An arginine sits on a loop of our target, a transcriptional repressor from Propionibacteriaceae, and two acidic side chains of the starting binder reach it from two different helices. The site around it mixes further charges, small polar residues and hydrophobic side chains. Our binder is a 63-residue minibinder. Every structure and binding effect here is computed, and none is measured.

The target's sequence: MSEVNDWVTRIRGAGLRATNPRLIVLEALAQRSHVSVEELVDIAKSYGKSVSLQSAYNVLTDLCHAGLVRSIELPHQPARYELDNGDNHHHAVCSSCAKIYDVSCAVGYTPCLTPAEDHGMQIKIADVFYRGVCVNCQECELDEVTS

The starting design: DAEAFLRNYDDTKADAYYDYFFRHYRRRGISEDEFDYIYAYEMSKAGSADDFKRIFLRLLRRA

Folding the sequences together gives this model.
């Protein structure tokens, strides 16, 4: 009951109307981060909610512009989405399995916050992507070598 | 005619459905702020397009 009101308050605070597709999308993202649009529609369906792919795309675009959702752009992969909690976290991506991990900003220092040259821009966001091999995939690689 | 408006339900037009319904509630003195909470609460019960149409028409009769 109060959870719907919390979403309405956040949507209104961002200058948007609390339409049903916006509520469905936000509820789905509250359940899982780092999801594609197709996964988002499937998550909504698991709660008995229907949203078309086109409506979900449109809603995600609006919510990203409003600062409620963040897109994670990866090379050669569909964009993935998560709620924007305003915490300026970054992402690490496993190069083997493509799993995405949240990485907090280092306390007291973030090396990319002040670039050596800003070209006269007001820099507002610095996104960092770490690429590596996750623990599970490291273990699989070790098993393959030893077997 | 509300049923004609909903005959070709298309959730990409959610703002248009909102505006149509709010216009009817405004005549009863409900602010858009209050309407957002009422609309969201009632529409949170819709799982399908048929649910949405049914709830939407019921709320229009009460407006």
């Amino acid at each position: 009951m109060s959870e719907v009101n919390d979403w309405v308050t956040r949507i209104r605070g961002a200058g948007l109307r609390a339409t049903n597709p916006r509520l469905i999308v936000l509820e789905a993202l509250a359940q899982r981060s780092h999801v594609s649009v197709e996964e988002l529609v499937d998550i909504a369906k698991s709660y008995g909610k229907s949203v078309s792919l086109q409506s979900a795309y449109n809603v995600l675009t609006d919510l990203c512009h409003a600062g409620l959702v963040r897109s994670i752009e990866l090379p050669h992969q569909p964009a993935r989405y998560e709620l924007d909690n305003g915490d300026n976290h970054h992402h690490a991506v496993c190069s083997s399995c493509a799993k995405i991990y949240d990485v907090s900003c280092a306390v007291g220092y973030t090396p990319c916050l002040t670039p050596a040259e800003d070209h006269g821009m007001q820099i507002k966001i610095a996104d960092v992507f770490y690429r590596g091999v996750c623990v599970n995939c490291q273990e699989c690689e070790l098993d393959e070598v030893t077997s | 005619d509300a049923e004609a408006f909903l005959r070709n339900y298309d959730d990409t037009k959610a703002d248009a459905y909102y505006d149509y319904f709010f216009r009817h509630y405004r005549r009863r003195g409900i602010s858009e702020d209050e309407f957002d909470y009422i609309y969201a609460y009632e529409m949170s019960k819709a799982g399908s397009a048929d649910d949405f149409k049914r709830i939407f028409l019921r709320l229009l009769r009460r407006a």

That arginine is the target's R17, and its partners are binder D19 and E32. All mutations are in the binder, and each mutant is built on, and compared with, the best design so far.

## Mutant 1: D11T, Y41F

We begin in a binder loop, where D11 hydrogen-bonds to the side chain and backbone of target S52 and, through its own backbone, to S55. Y41, on helix 3, only grazes target V4.

Predicted binding is far weaker, and no reliable complex emerges. Threonine may be unable to replace the carboxylate's hydrogen bonds, though Y41F could contribute.

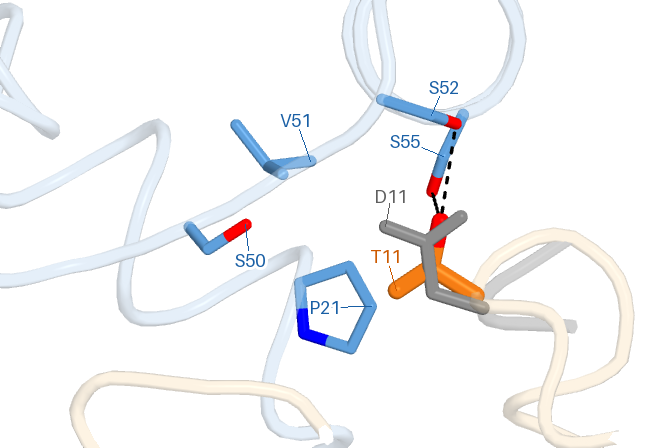
D11T is shown near target S50, S52 and S55, with the old side chain gray, the new one orange and target residues blue. Dashes in these pictures mark polar contacts in a single prediction; the text goes by what most predictions agree on, which may be fewer bonds.

## Mutant 2: D11L, T12Y, D36R

Here D11 changes along with T12, which rests against target Q54 and S55. On helix 3, D36 forms a salt bridge with target R12 and a hydrogen bond to the backbone of A18.

The result is much weaker predicted binding, with no trustworthy pose. Leucine's side chain cannot hydrogen-bond, and an arginine beside R12 invites repulsion, so either could be responsible.

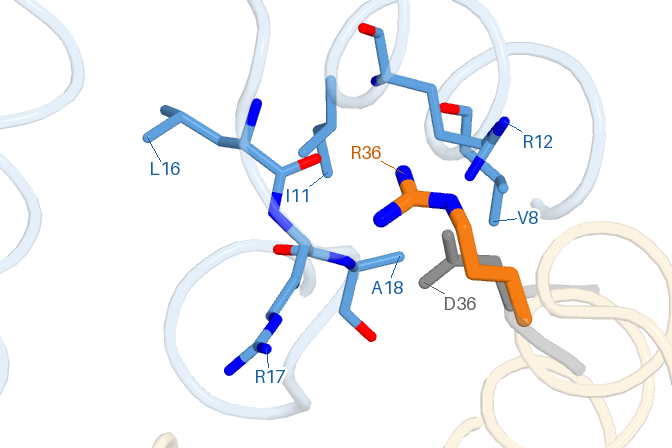
D36R is overlaid on the earlier design's pose, beside target R12, R17 and A18.

## Mutant 3: D11N, D15E, Y37S

Now D11, the partner of target S52, loses its charge. D15, on helix 2, pairs with target R22, while Y37, on helix 3, lies against target N5 and V8 and hydrogen-bonds to T9.

Predicted binding falls sharply, and the binder's placement is uncertain. All three D11 replacements fare badly, which suggests that aspartate matters, but none comes alone.

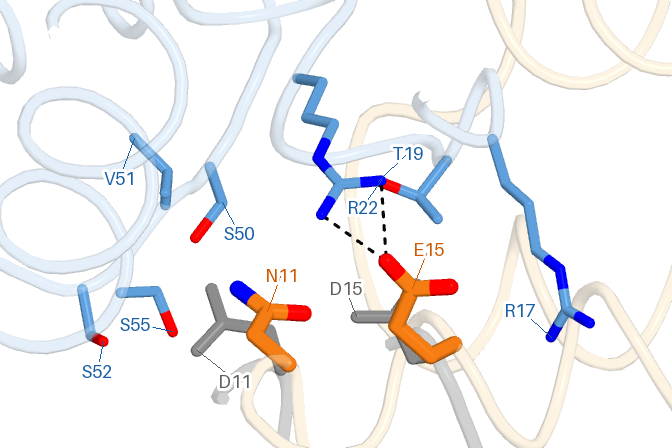
D11N and D15E appear with target R17, R22, S52 and S55.

## Mutant 4: D33G, M43Y

Both positions are on helix 3. D33 makes a salt bridge with target R12, and M43 leans on target N20.

This mutant is predicted to bind more weakly. The tyrosine reaches target V4, L23, I24, E27 and K49 as well as N20, and hydrogen-bonds to E27. But the D33 salt bridge goes, as do backbone hydrogen bonds to target K49 and S50. Those losses, or glycine's tendency to loosen a helix, may outweigh the new contacts.

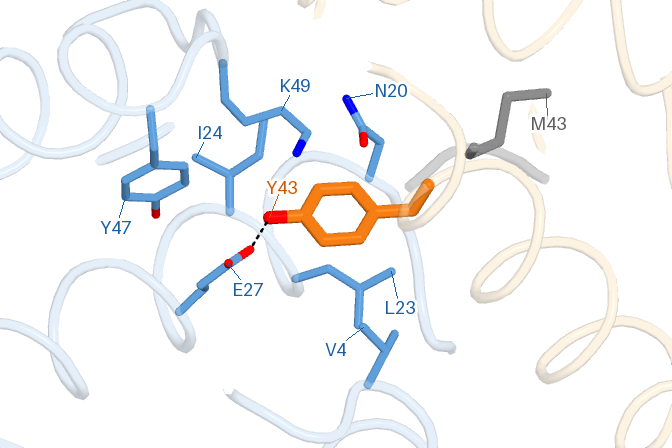
M43Y is drawn among target V4, N20, L23, I24, E27 and K49.

## Mutant 5: Y18L, S44A

Y18, on helix 2, sits against target R17 and T19. S44, on helix 3, hydrogen-bonds to target K49 through its backbone.

Predicted binding is stronger, and we carry both mutations forward. L18 and A44 keep the old contacts, while binder E32 and D36 settle against R17, with D36 adding a salt bridge. That adjustment may help, as may the preference of leucine and alanine for helices.

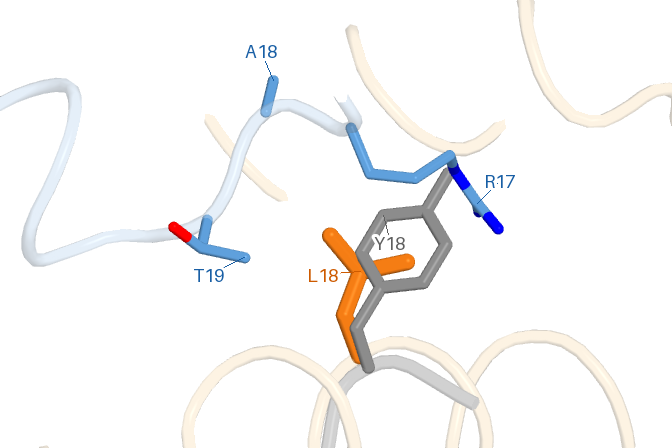
Y18L is shown beside target R17, A18 and T19.

## Mutant 6: A44F, R62L

A44 offers the target just that backbone hydrogen bond to K49. R62, on helix 4, has no lasting contact with the target.

The pair strengthens predicted binding and gives us a new best design so far. F44 keeps the hydrogen bond and lays its ring against target V4, L23, I24, E27 and K49. L62 still makes no steady contact, so covering this partly hydrophobic patch is the likelier explanation, although the two mutations are not tested apart.

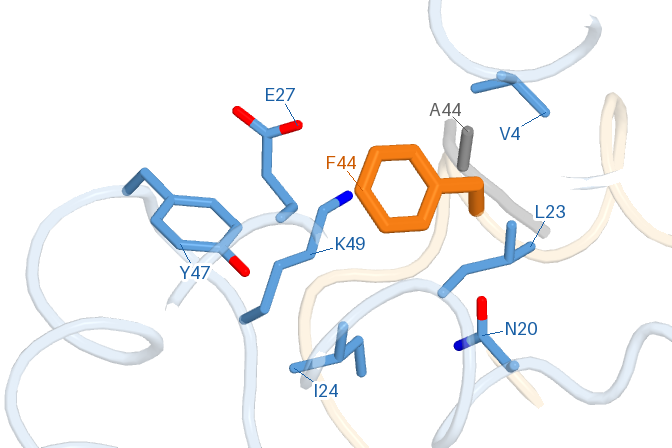
A44F appears among target V4, L23, I24, E27 and K49.

## Mutant 7: D15P, F44Y

We add a hydroxyl to the ring on that patch, and proline replaces D15, the salt-bridge partner of target R22.

Binding is predicted to be far weaker, and there is no dependable pose to inspect. Proline removes the charge and may distort helix 2, while the hydroxyl may sit poorly among hydrophobic side chains.

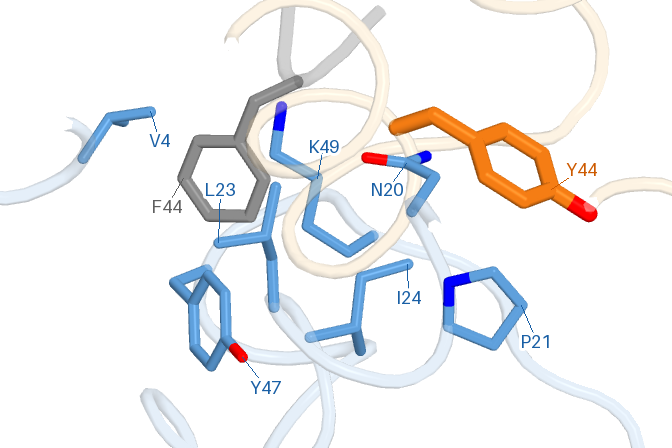
F44Y is overlaid on the earlier design's pose, near target V4, L23, I24 and K49.

## Mutant 8: L18Y, D36S, K45P

L18 touches target R17 and T19. D36 now bridges both R12 and R17 and hydrogen-bonds to the A18 backbone, while K45, on helix 3, brushes target K49.

Predicted binding is about unchanged, so the best design so far stays. Y18 adds contact with A18, S36 touches only R12, and P45 still brushes K49. Binder D15 and D19 close in on R17 as E32 lets go, so gains and losses may cancel.

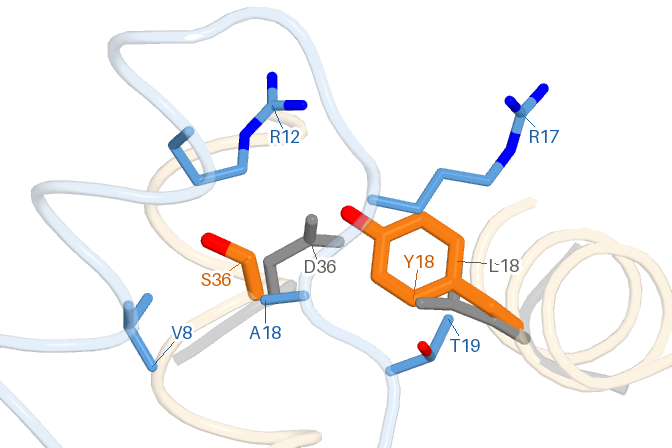
D36S and L18Y are drawn with target R12, R17, A18 and T19.

## Mutant 9: D36N, F44Y, A46L

D36, between the two target arginines, becomes an amide, and F44, on the hydrophobic patch, becomes tyrosine. A46, in the following loop, has a backbone hydrogen bond to target K49.

We get much weaker predicted binding. N36 keeps the bond to A18 but loses both salt bridges, Y44 loses target I24 and E27, and L46 gives up its hydrogen bond. Since mutant 8 tolerates losing those salt bridges, the changes at 44 and 46 are plausible causes.

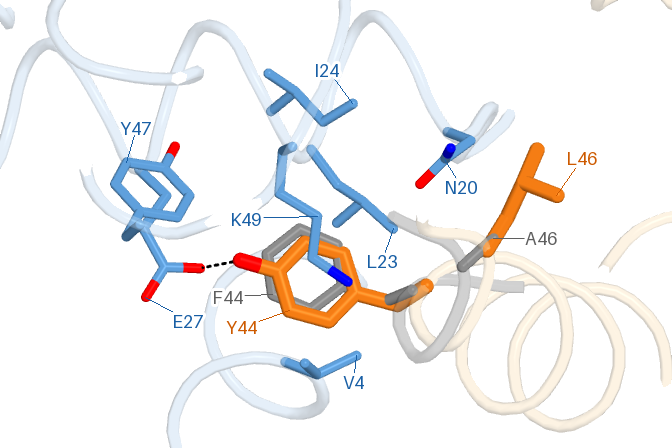
F44Y and A46L are shown near target N20, L23, I24, E27 and K49.

## Mutant 10: Y39L, K45N

These two helix 3 residues make only glancing contact, Y39 with target A18 and K45 with target K49.

Predicted binding drops steeply. Neither new residue holds a steady contact, and binder F44 loses its packing against I24 and K49. The direct contacts hardly explain so large an effect; perhaps one of the old residues helps position the helix.

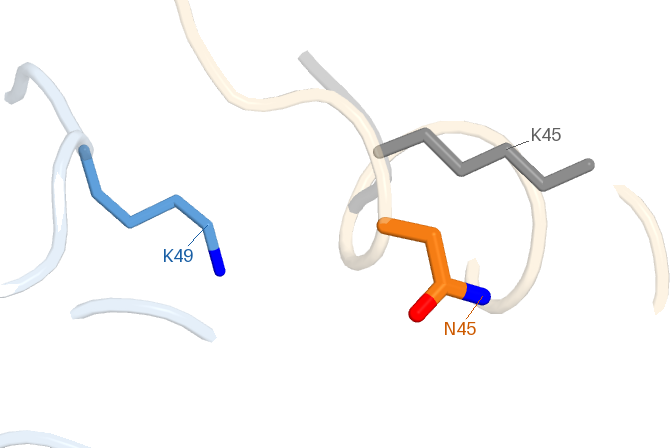
K45N appears beside target K49.

## Mutant 11: F44I, K45W

Here a branched side chain replaces the ring that spans target V4, L23, I24, E27 and K49. Next door, K45 skims K49.

The prediction is weaker binding. I44 keeps its backbone hydrogen bond but packs only against V4, and W45 finds no steady partner. Isoleucine probably lacks the reach to cover the patch.

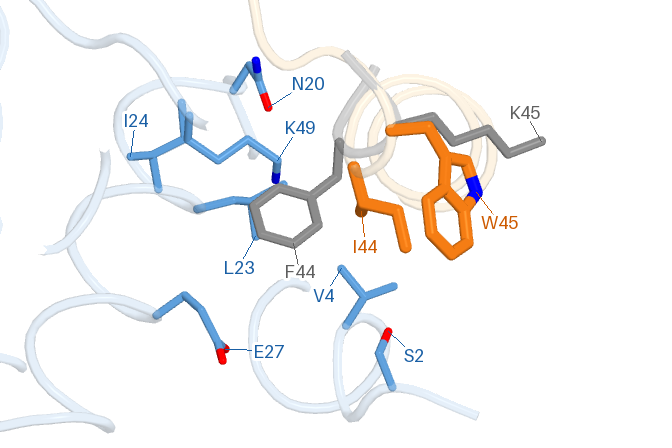
F44I and K45W are drawn with target V4, L23, I24, E27 and K49.

## Mutant 12: E32H, F44D

E32, on helix 3, forms salt bridges with target R12 and R17. F44 covers the patch around target L23 and I24.

Far weaker predicted binding follows, without a credible pose. Aspartate would put a charge near hydrophobic residues and target E27, and histidine would probably give up the salt bridges. Both could hurt.

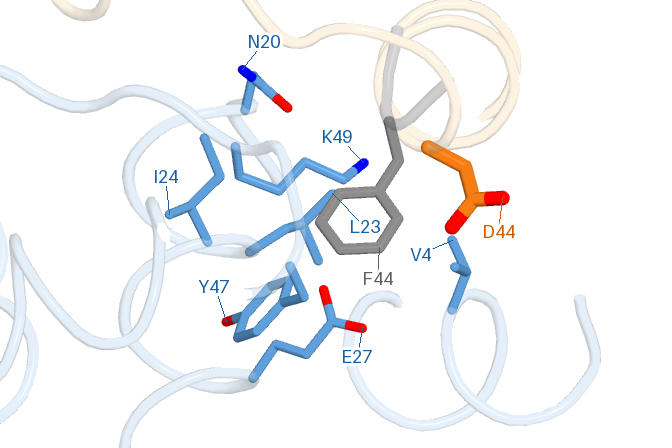
F44D is shown among target V4, L23, I24 and E27.

## Mutant 13: D33E, A40G

D33 pairs with target R12. A40, further along helix 3, lightly touches target V4, V8, A18 and L23.

Together these mutations weaken predicted binding. E33 rests against R12 without the salt bridge, and G40 no longer reaches A18. The longer acid may have the less suitable geometry, and glycine may destabilize the helix.

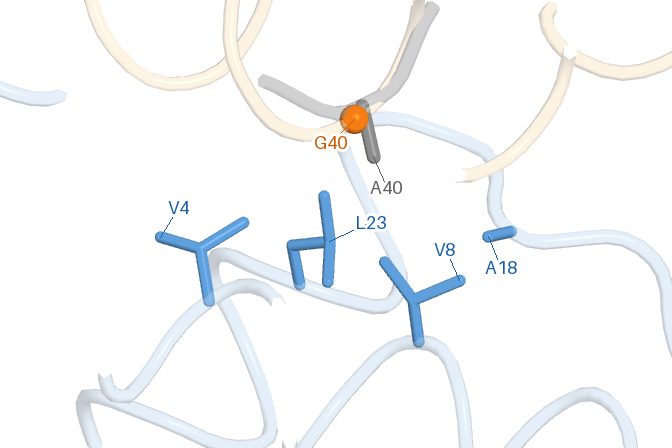
A40G appears with target V4, V8, A18 and L23.

## Mutant 14: D36Q, Y39L

D36 engages target R12, R17 and the backbone of A18, a residue that binder Y39 just reaches.

Predicted binding is much weaker, and the binder cannot be placed with confidence. Y39L also appears in mutant 10, so suspicion falls on it, though glutamine may fit poorly too.

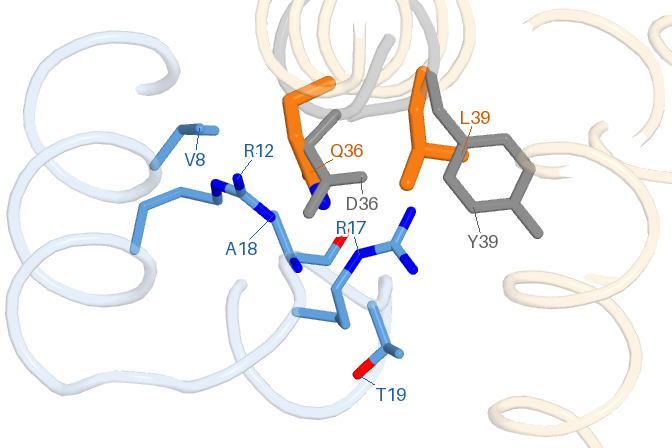
D36Q and Y39L are overlaid on the earlier design's pose, near target R12, R17 and A18.

## Mutant 15: A14N, D36Y

A14, on helix 2, nestles against target T19 and P21, while D36 lies against R12, R17 and A18.

This mutant shows far weaker predicted binding and no reliable pose. Both side chains grow where the proteins already meet, so crowding is a reasonable guess.

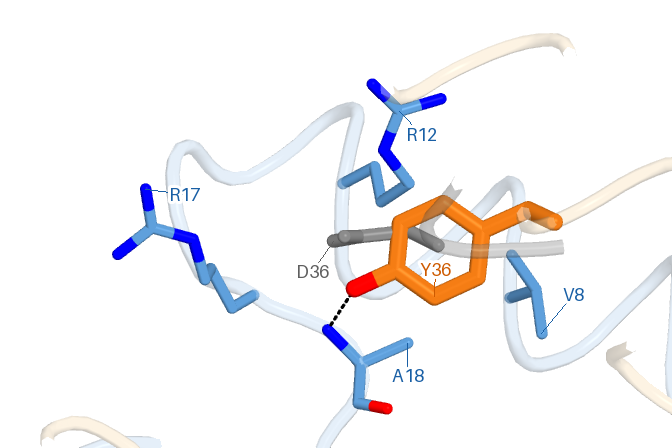
D36Y is drawn beside target V8, R12, R17 and A18.

## Mutant 16: L18Y, R28K, D36S

L18 contacts target R17 and T19, and D36 holds both arginines and the A18 backbone. R28, on helix 2, has no steady partner on the target.

Predicted binding comes out stronger, and all three mutations are kept. As in mutant 8, Y18 adds A18, and binder D15 and D19 pack against R17 as E32 leaves it. This time S36 also hydrogen-bonds to R12. That bond may help, but the two mutants differ at both 28 and 45, so we cannot separate adding R28K from leaving out the proline.

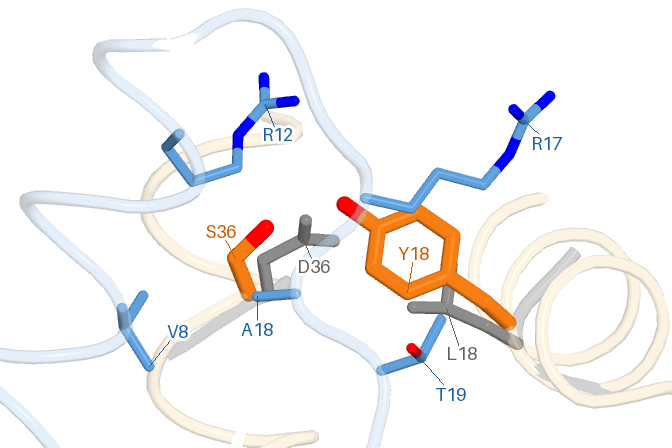
D36S and L18Y are shown with target R12, R17, A18 and T19.

## What this target wants

Mutant 16 is the best design overall: DAEAFLRNYDDTKADAYYDYFFRHYRRKGISEDEFSYIYAYEMFKAGSADDFKRIFLRLLRLA

It differs from the start by R28K, D36S, S44F and R62L, with position 18 back at tyrosine. Its predicted binding is far stronger than the starting design's, and its interface is modelled with confidence.

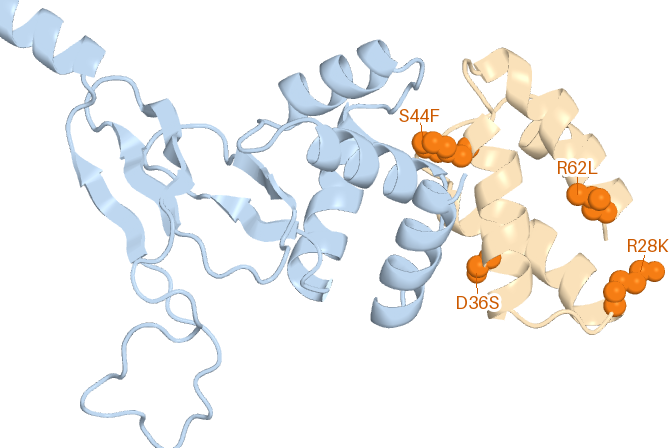
The whole final complex shows the target in pale blue and the binder in pale orange, with side chains that differ from the start as orange spheres.

So what do the predictions favor? They favor acids facing the target's arginines: binder D15 at R22, D19 at R17, and E32 and D33 at R12. They also favor keeping binder D11 against target S52 and S55, and phenylalanine at 44 over target V4, L23 and I24. Binder Y37 and M43 add packing, and the backbone around 44 hydrogen-bonds to target N20 and K49.

Binder position 36 seems to suit aspartate or serine, so a charge there is optional, but every mutant with asparagine, glutamine, arginine or tyrosine has far weaker predicted binding. Position 18 accepts leucine or tyrosine, while the small A14 and the aromatic Y39 look worth keeping.

The predictions argue against replacing D11, against tyrosine, isoleucine or aspartate at 44, and against proline at 15 or glycine at 33 and 40. Because every mutant combines several mutations, each of these preferences remains an inference.